# Nanobody variants against a stress responsive A/B barrel protein

The target is a Bacteroidota protein containing a stress responsive A/B barrel domain.

Target sequence: MIKHIVFFRLLPGLREAGAADLLEEVSYQLGLLPALVPGILNFEICRNIAVDPKAADIVLVSEFTDTDALKAYQIHPAHLAFVEWNRNKCPKMAVADYEF

Starting nanobody, numbered sequentially along the chain: EVQLLESGGGEVQPGGSLRLSCAASGFTFSRSSLSWYRQAPGKQREWVSVIPSDGGTLYAESVKGRFTISRDNAKNTLYLQMSSLRAEDTAVYYCAKFDFDKISGRMYWGQGTLVTVKP

Backbone model:
């Protein structure tokens, strides 16, 4: 199985008042994907609690059968729509994929 | 607290039919998307089907045309109608829901119900 971990971070200009509401909206939109994309075996969205200038804001932990299933998720229209909508808000900062 | 309880599993002959049920509580059922998954002996869990709150359904290719997901919002119950069953459909079937508060979300799982397709 594949663990797919994504760290998202608000763009620098968006880390002011209202950031919490924006993070809630981004998390909500990301959370729609399990209902729209086949093949997701597990899906967990968490708010990062670390206090660090390099800390991410949102962490996604997800699971897939294999690399083909992960690719199918990544190219799925619902996922691509989320990525485009999120591009100017809370883009991904880092990604980790590992077998387990 | 999200609670999901599957039932309706059993033994069936090839080509036969079964209807699985998932009784749900602890959330607003009519506004939720719900899914079926399965795990065959010695295999990884796989996704079977999803029914979003708006009623658009999706199926895994391996079950498309043979399985029908449905819901009864008045009874807070999710269903999986299985027909033309095959040996490869033998598995424990799980009801699942992604649940999200404003900050975090995760998958919730039922305990599962066993479906055995006998020769």
């Amino acid at each position: 199985m594949i663990k797919h971990i994504v760290f998202f971070r608000l763009l620098p200009g968006l880390r002011e008042a209202g950031a919490a509401d924006l993070l809630e909206e981004v998390s909500y939109q990301l959370g729609l994907l399990p209902a729209l994309v086949p093949g997701i075996l597990n899906f967990e969205i968490c708010r990062n609690i670390a206090v660090d200038p390099k800390a991410a804001d949102i962490v996604l932990v997800s699971e897939f059968t294999d690399t083909d299933a992960l690719k199918a998720y990544q190219i799925h229209p619902a996922h691509l729509a989320f990525v485009e909508w999120n591009r100017n808000k809370c883009p991904k900062m880092a990604v980790a994929d590992y077998e387990f | 607290e999200v609670q999901l309880l599957e039932s309706g599993g059993g033994e069936v002959q090839p080509g036969g039919s079964l209807r699985l049920s998932c009784a749900a509580s602890g959330f607003t059922f009519s506004r939720s998307s719900l899914s079926w998954y399965r795990q065959a002996p010695g295999k990884q869990r796989e996704w079977v089907s999803v029914i979003p709150s708006d009623g658009g359904t999706l199926y895994a290719e391996s079950v498309k045309g043979r399985f029908t997901i449905s819901r009864d919002n008045a009874k807070n119950t999710l269903y999986l109608q299985m027909s033309s069953l095959r040996a490869e459909d033998t598995a424990v079937y799980y009801c699942a829901k992604f649940d999200f508060d404003k900050i975090s979300g995760r998958m919730y799982w039922g305990q599962g119900t066993l479906v055995t397709v006998k020769p």

All structures and mutation effects here come from computational predictions, and none is measured.

Round 1. I103D, in CDR3, ranks far higher than the starting sequence. Both side chains rest against target R47, but aspartate puts a negative charge beside the arginine. Charge complementarity is the likely benefit, although no salt bridge is modelled. This variant becomes the parent sequence.

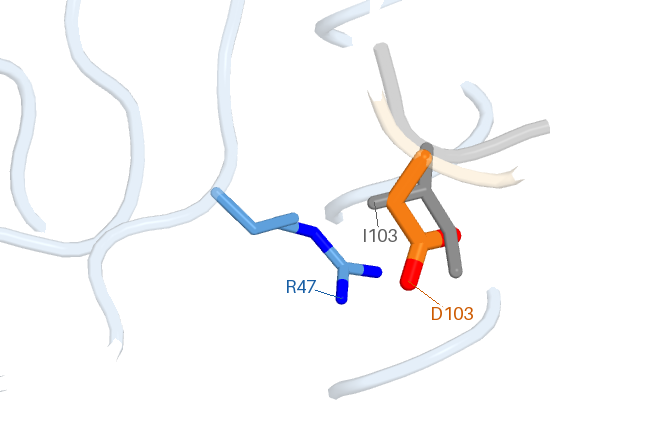
I103D beside target R47, with the old side chain in gray, the new one in orange and the target in blue. Dashes in these pictures mark polar contacts in a single prediction; the description keeps to bonds found in a majority of the models.

Round 2. G105F is predicted to be very harmful. This CDR3 glycine makes a backbone-to-backbone hydrogen bond with I45 on a target strand, and with phenylalanine the nanobody cannot be placed reliably. Such close backbone pairing probably leaves no room for a ring.

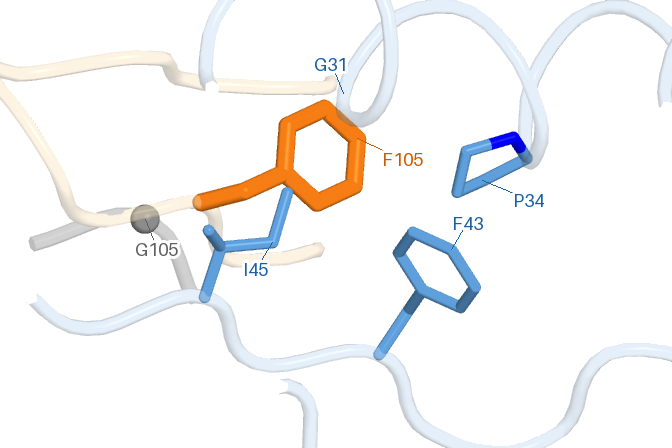
G105F with target G31, P34, F43 and I45.

Round 3. With P52L, in CDR2, predicted binding is sharply reduced. Proline only grazes target A35, whereas leucine lies against both A35 and L36. However, binder W47 loses target G39 and binder L58 loses target L36, so the larger side chain may cost its neighbors more than it adds in this background.

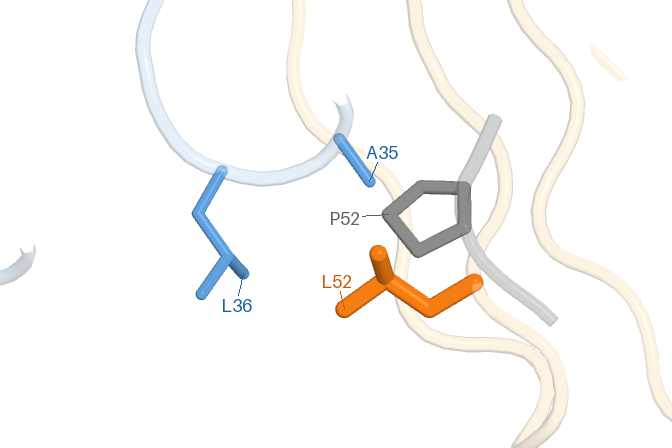
P52L with target A35 and L36.

Round 4. L58N, also in CDR2, ranks far lower. Leucine here covers target L36, and the asparagine variant has no dependable binding mode. This parent sequence appears to need that hydrophobic contact, which a small polar amide would replace poorly.

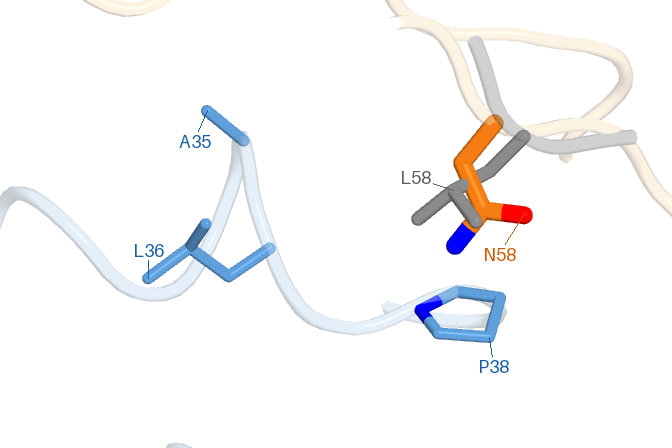
L58N with target A35, L36 and P38.

Round 5. K102G is computed to be unfavorable. Neither residue at this CDR3 position touches the target consistently, so contacts do not explain the result. One possibility is that glycine makes the loop too flexible.

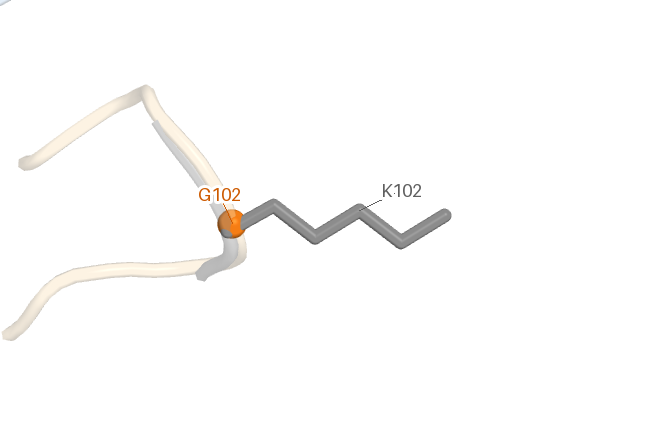
K102G, with no target residue near enough to draw.

Round 6. M107Y greatly reduces predicted binding. The CDR3 methionine sits against target N42, while the tyrosine variant yields no trustworthy complex. A flexible, slender side chain may fit along this strand where a rigid ring cannot.

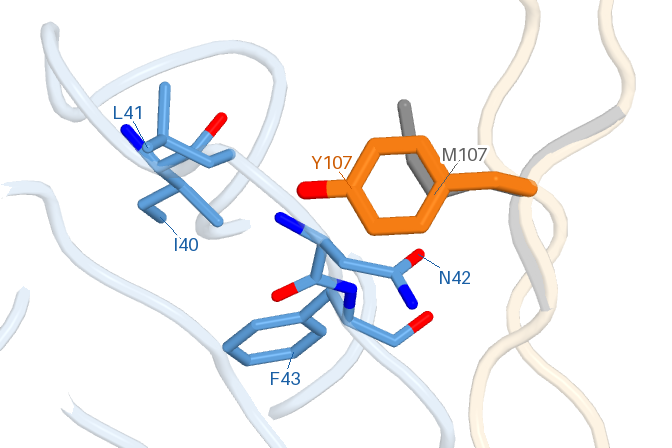
M107Y overlaid on the parent pose, with target I40, L41, N42 and F43.

Round 7. D103Q ranks lower than the parent sequence. Glutamine still touches target R47, as aspartate does, but it is neutral. Together with round 1, this suggests that negative charge is what helps here, and D103 stays.

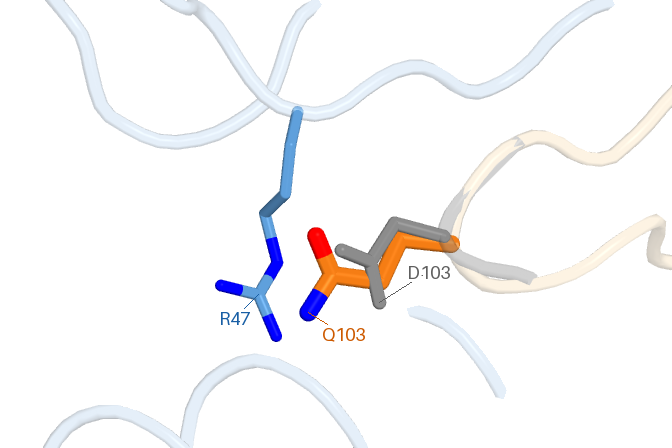
D103Q with target R47.

Round 8. R106G, in CDR3, is computed to be strongly unfavorable. The arginine only brushes target F43 and E44, yet without it the nanobody's placement becomes uncertain. Such light contacts hardly account for the loss, which may reflect a looser loop or less attraction to E44.

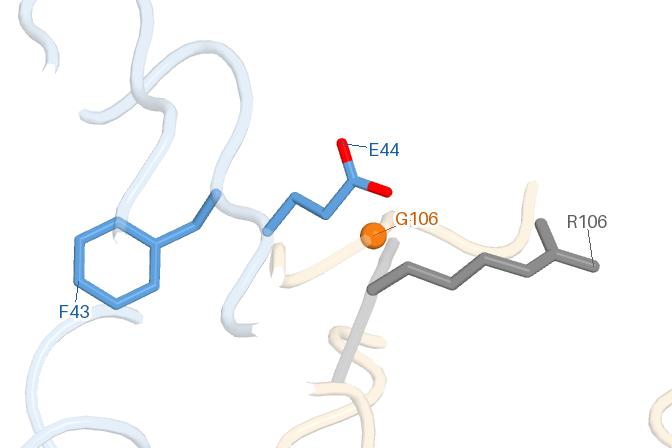
R106G overlaid on the parent pose, with target F43 and E44.

Round 9. V50I+F100I+S104D ranks far lower. In the parent sequence, V50 of CDR2 contacts target A35, F100 of CDR3 spans target S27, Y28, G31 and I45, and S104 skims target I45 and C46. The variant does not dock convincingly. Altered packing or repulsion between the new aspartate and target E44 could contribute, but no single mutation can be blamed.

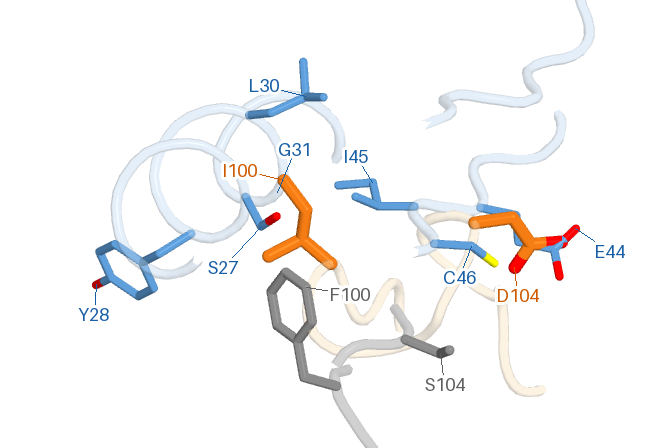
F100I and S104D overlaid on the parent pose, with target S27, Y28, L30, G31, E44, I45 and C46.

Round 10. P52L+D103I+S104H improves predicted binding and becomes the parent sequence. L52 settles on target A35 and L36, I103 keeps the contact with target R47, and H104 both touches and hydrogen-bonds to target E44, where serine only skimmed I45 and C46. Binder W47, L58 and F100 lose their packing against target G39, L36 and G31, respectively. P52L alone ranks far lower and D103I reverses round 1, so the new E44 contact is a tempting explanation. However, S104H is not tested alone, and the gain belongs to the combination.

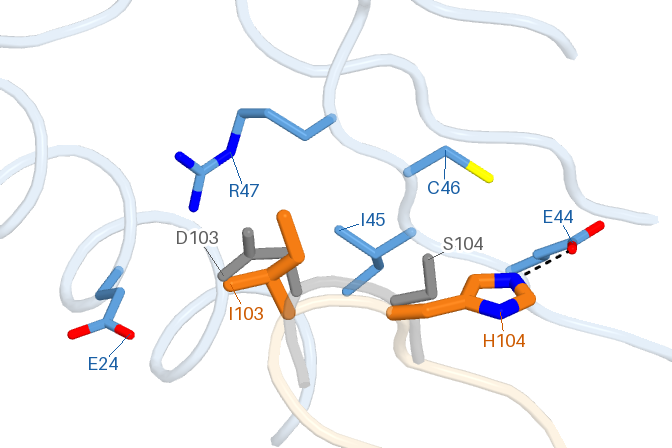
D103I and S104H with target E24, E44, I45, C46 and R47.

Round 11. H104R is predicted to be harmful. Arginine forms a salt bridge with target E44 in place of histidine's hydrogen bond and close packing. The compact ring seems to suit this spot better than a long, mobile side chain, even one with a complementary charge.

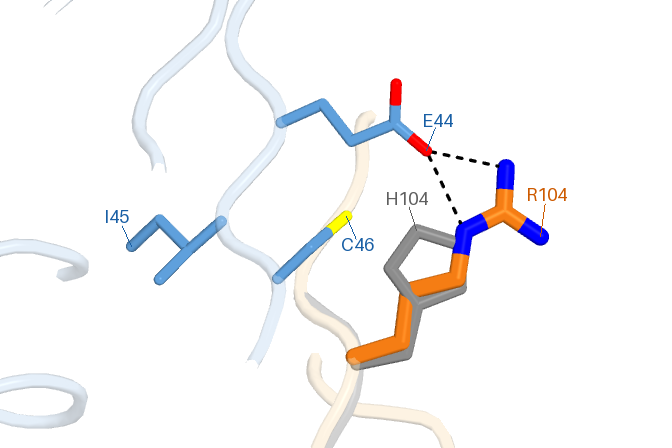
H104R with target E44, I45 and C46.

Round 12. L58N, tried on the current parent sequence, ranks higher and is carried forward. With L52 covering target L36, L58 only grazes that residue, and asparagine lightly touches target P38 instead. The contrast with round 4 suggests that once L52 takes over the hydrophobic contact, position 58 is better off polar.

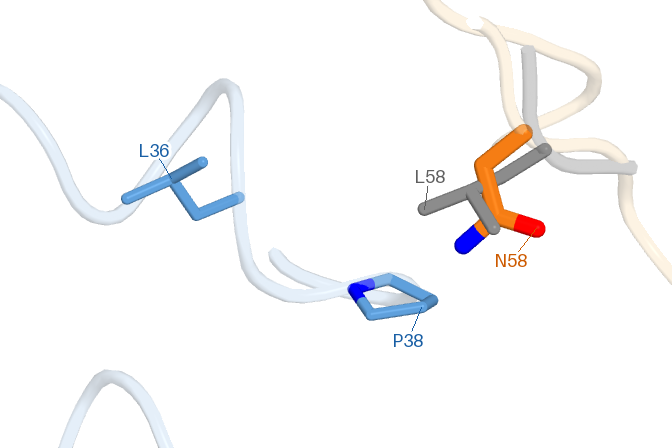
L58N with target L36 and P38.

Round 13. F98L is computed to be highly unfavorable. This CDR3 ring bridges the target's helical G31 and P34 and its strand residues F43 and I45. Leucine gives no reliable pose, probably because it is too small to fill that space despite being hydrophobic.

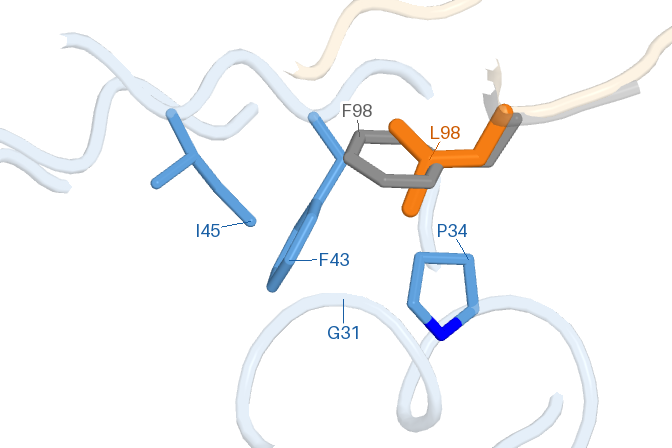
F98L with target G31, P34, F43 and I45.

Round 14. For H104M, predicted binding is reduced. Methionine lies against target E44 and C46 but gives up the hydrogen bond to E44, and the backbone bond between binder M107 and target F43 also disappears. Packing alone apparently cannot replace histidine's mix of fit and polarity.

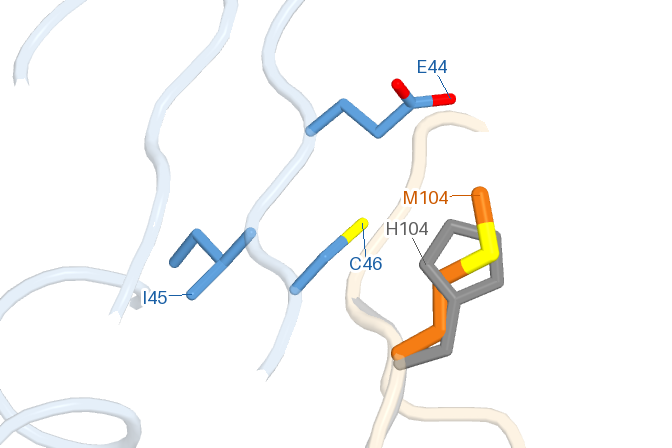
H104M with target E44, I45 and C46.

Round 15. G105D ranks far lower. The backbone hydrogen bond to target I45 survives and the new side chain presses on that residue, but the nanobody shifts. Binder F100 loses target S27 and I45, and binder I103 loses target R47. As in round 2, a side chain here seems to get in the way.

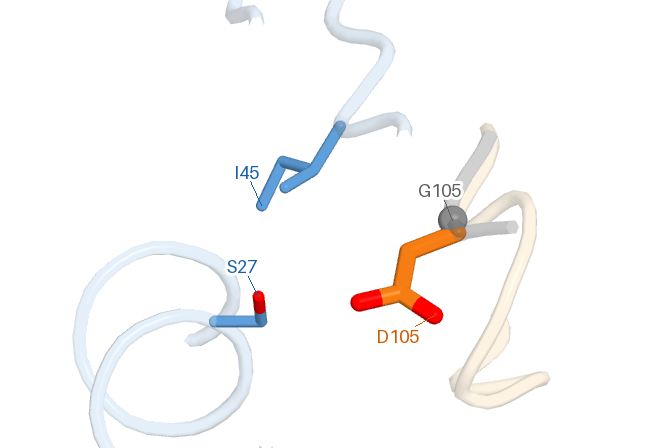
G105D with target S27 and I45.

Round 16. F100S leaves predicted binding essentially unchanged. Serine loses the ring's contacts with target S27, Y28 and I45. Meanwhile, binder K102 reaches target E24 and hydrogen-bonds through its backbone to target R47, and binder I103 pairs with the R47 backbone. These gains plausibly offset the loss, and the parent sequence keeps F100.

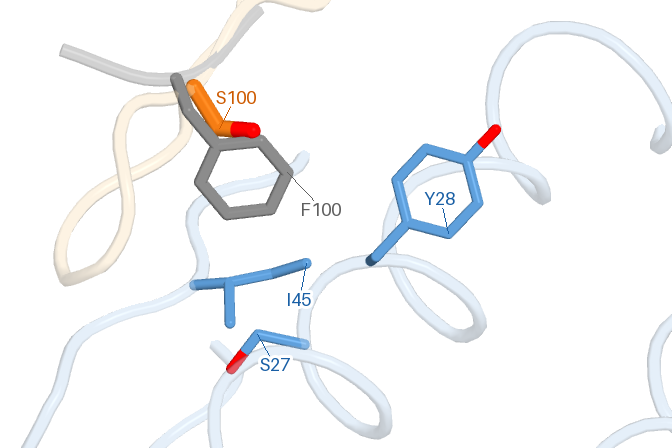
F100S with target S27, Y28 and I45.

Round 17. L52Q is computed to be unfavorable. Glutamine trades leucine's packing on target A35 and L36 for a hydrogen bond to the A35 backbone. One polar bond is probably poor compensation for uncovering this nonpolar patch.

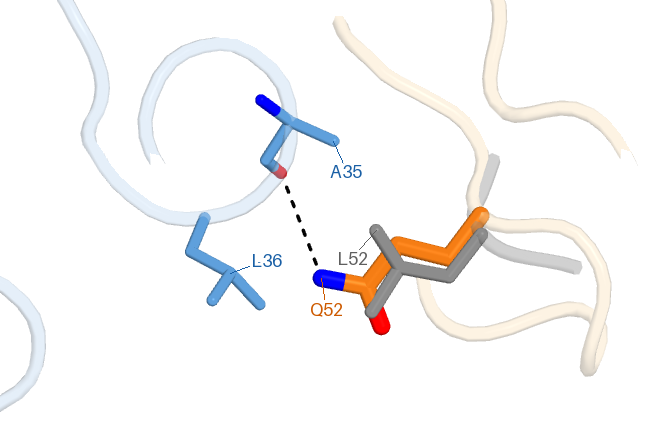
L52Q with target A35 and L36.

Round 18. V50Q is predicted to be very harmful. Valine's contact with target A35 gives way to a hydrogen bond to the target P34 backbone. Binder S33 gains packing and a hydrogen bond at target A35, and binder Y37 gains packing on target I40. However, L52 comes off target A35 and L36, and M107 loses its backbone bond to target F43. The longer polar side chain seems to disrupt more valuable contacts than it creates.

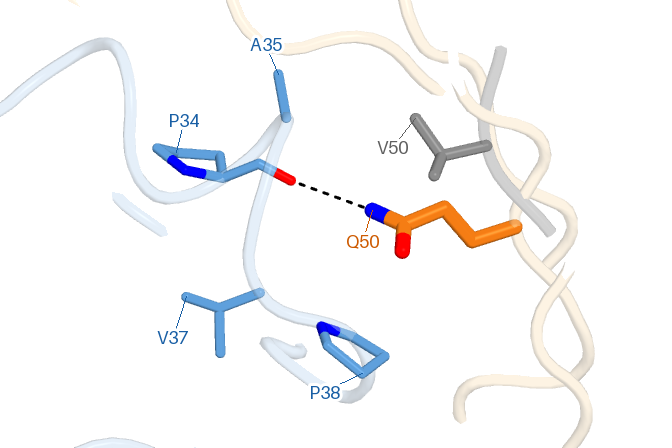
V50Q with target P34, A35, V37 and P38.

Round 19. D101E is predicted to be harmless, ranking about level with the parent sequence. Neither acid makes a persistent target contact from this CDR3 position, and the charge is conserved. D101 stays.

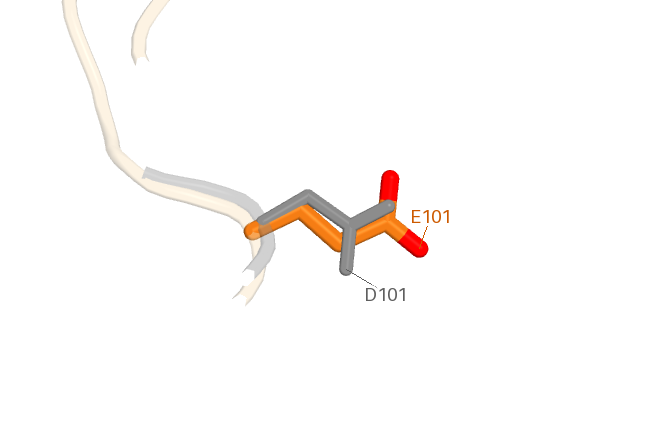
D101E, with no target residue near enough to draw.

The best design overall is the round 12 variant, which differs from the start by P52L+L58N+S104H. It ranks far higher than the start, and its interface is predicted with confidence.

Final sequence: EVQLLESGGGEVQPGGSLRLSCAASGFTFSRSSLSWYRQAPGKQREWVSVILSDGGTNYAESVKGRFTISRDNAKNTLYLQMSSLRAEDTAVYYCAKFDFDKIHGRMYWGQGTLVTVKP

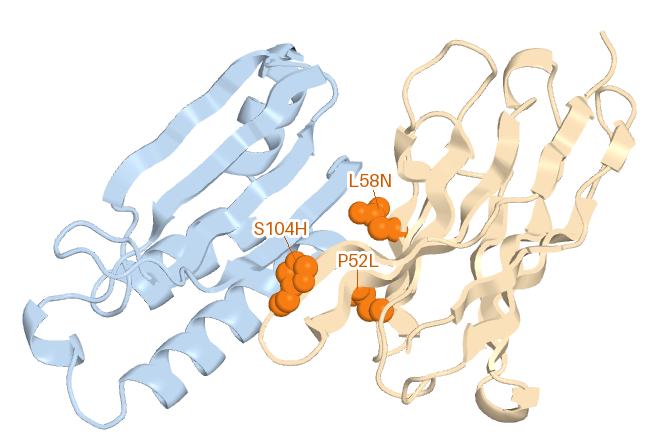
The final complex, with the target in pale blue, the binder in pale orange and the side chains changed by P52L+L58N+S104H as orange spheres.

Against this target, the predictions favor a CDR3 that runs closely along the strand, with binder G105 and M107 making backbone hydrogen bonds to target I45 and F43. They prefer glycine at 105, a flexible methionine at 107 and an aromatic ring at 98 between helix and strand. At 104, histidine meets target E44 better than arginine or methionine does. Aspartate at 103, beside target R47, is favored in the earlier background but is untested in the final one.

On the helical patch at target A35 and L36, the predictions favor hydrophobic V50 and L52, although L52 ranks higher only alongside I103 and H104. Polar N58 helps only in that same background. Binder framework residues Y37, Q44, R45 and W47, none of them varied, complete the interface around target M1, P38, I40 and L41.

The changes to avoid are bulk or charge at binder position 105, a smaller side chain at 98, tyrosine at 107, glutamine at 50 or 52, and glycine at 102 or 106. Positions 100 and 101 look more forgiving, accepting serine and glutamate with little change in predicted binding.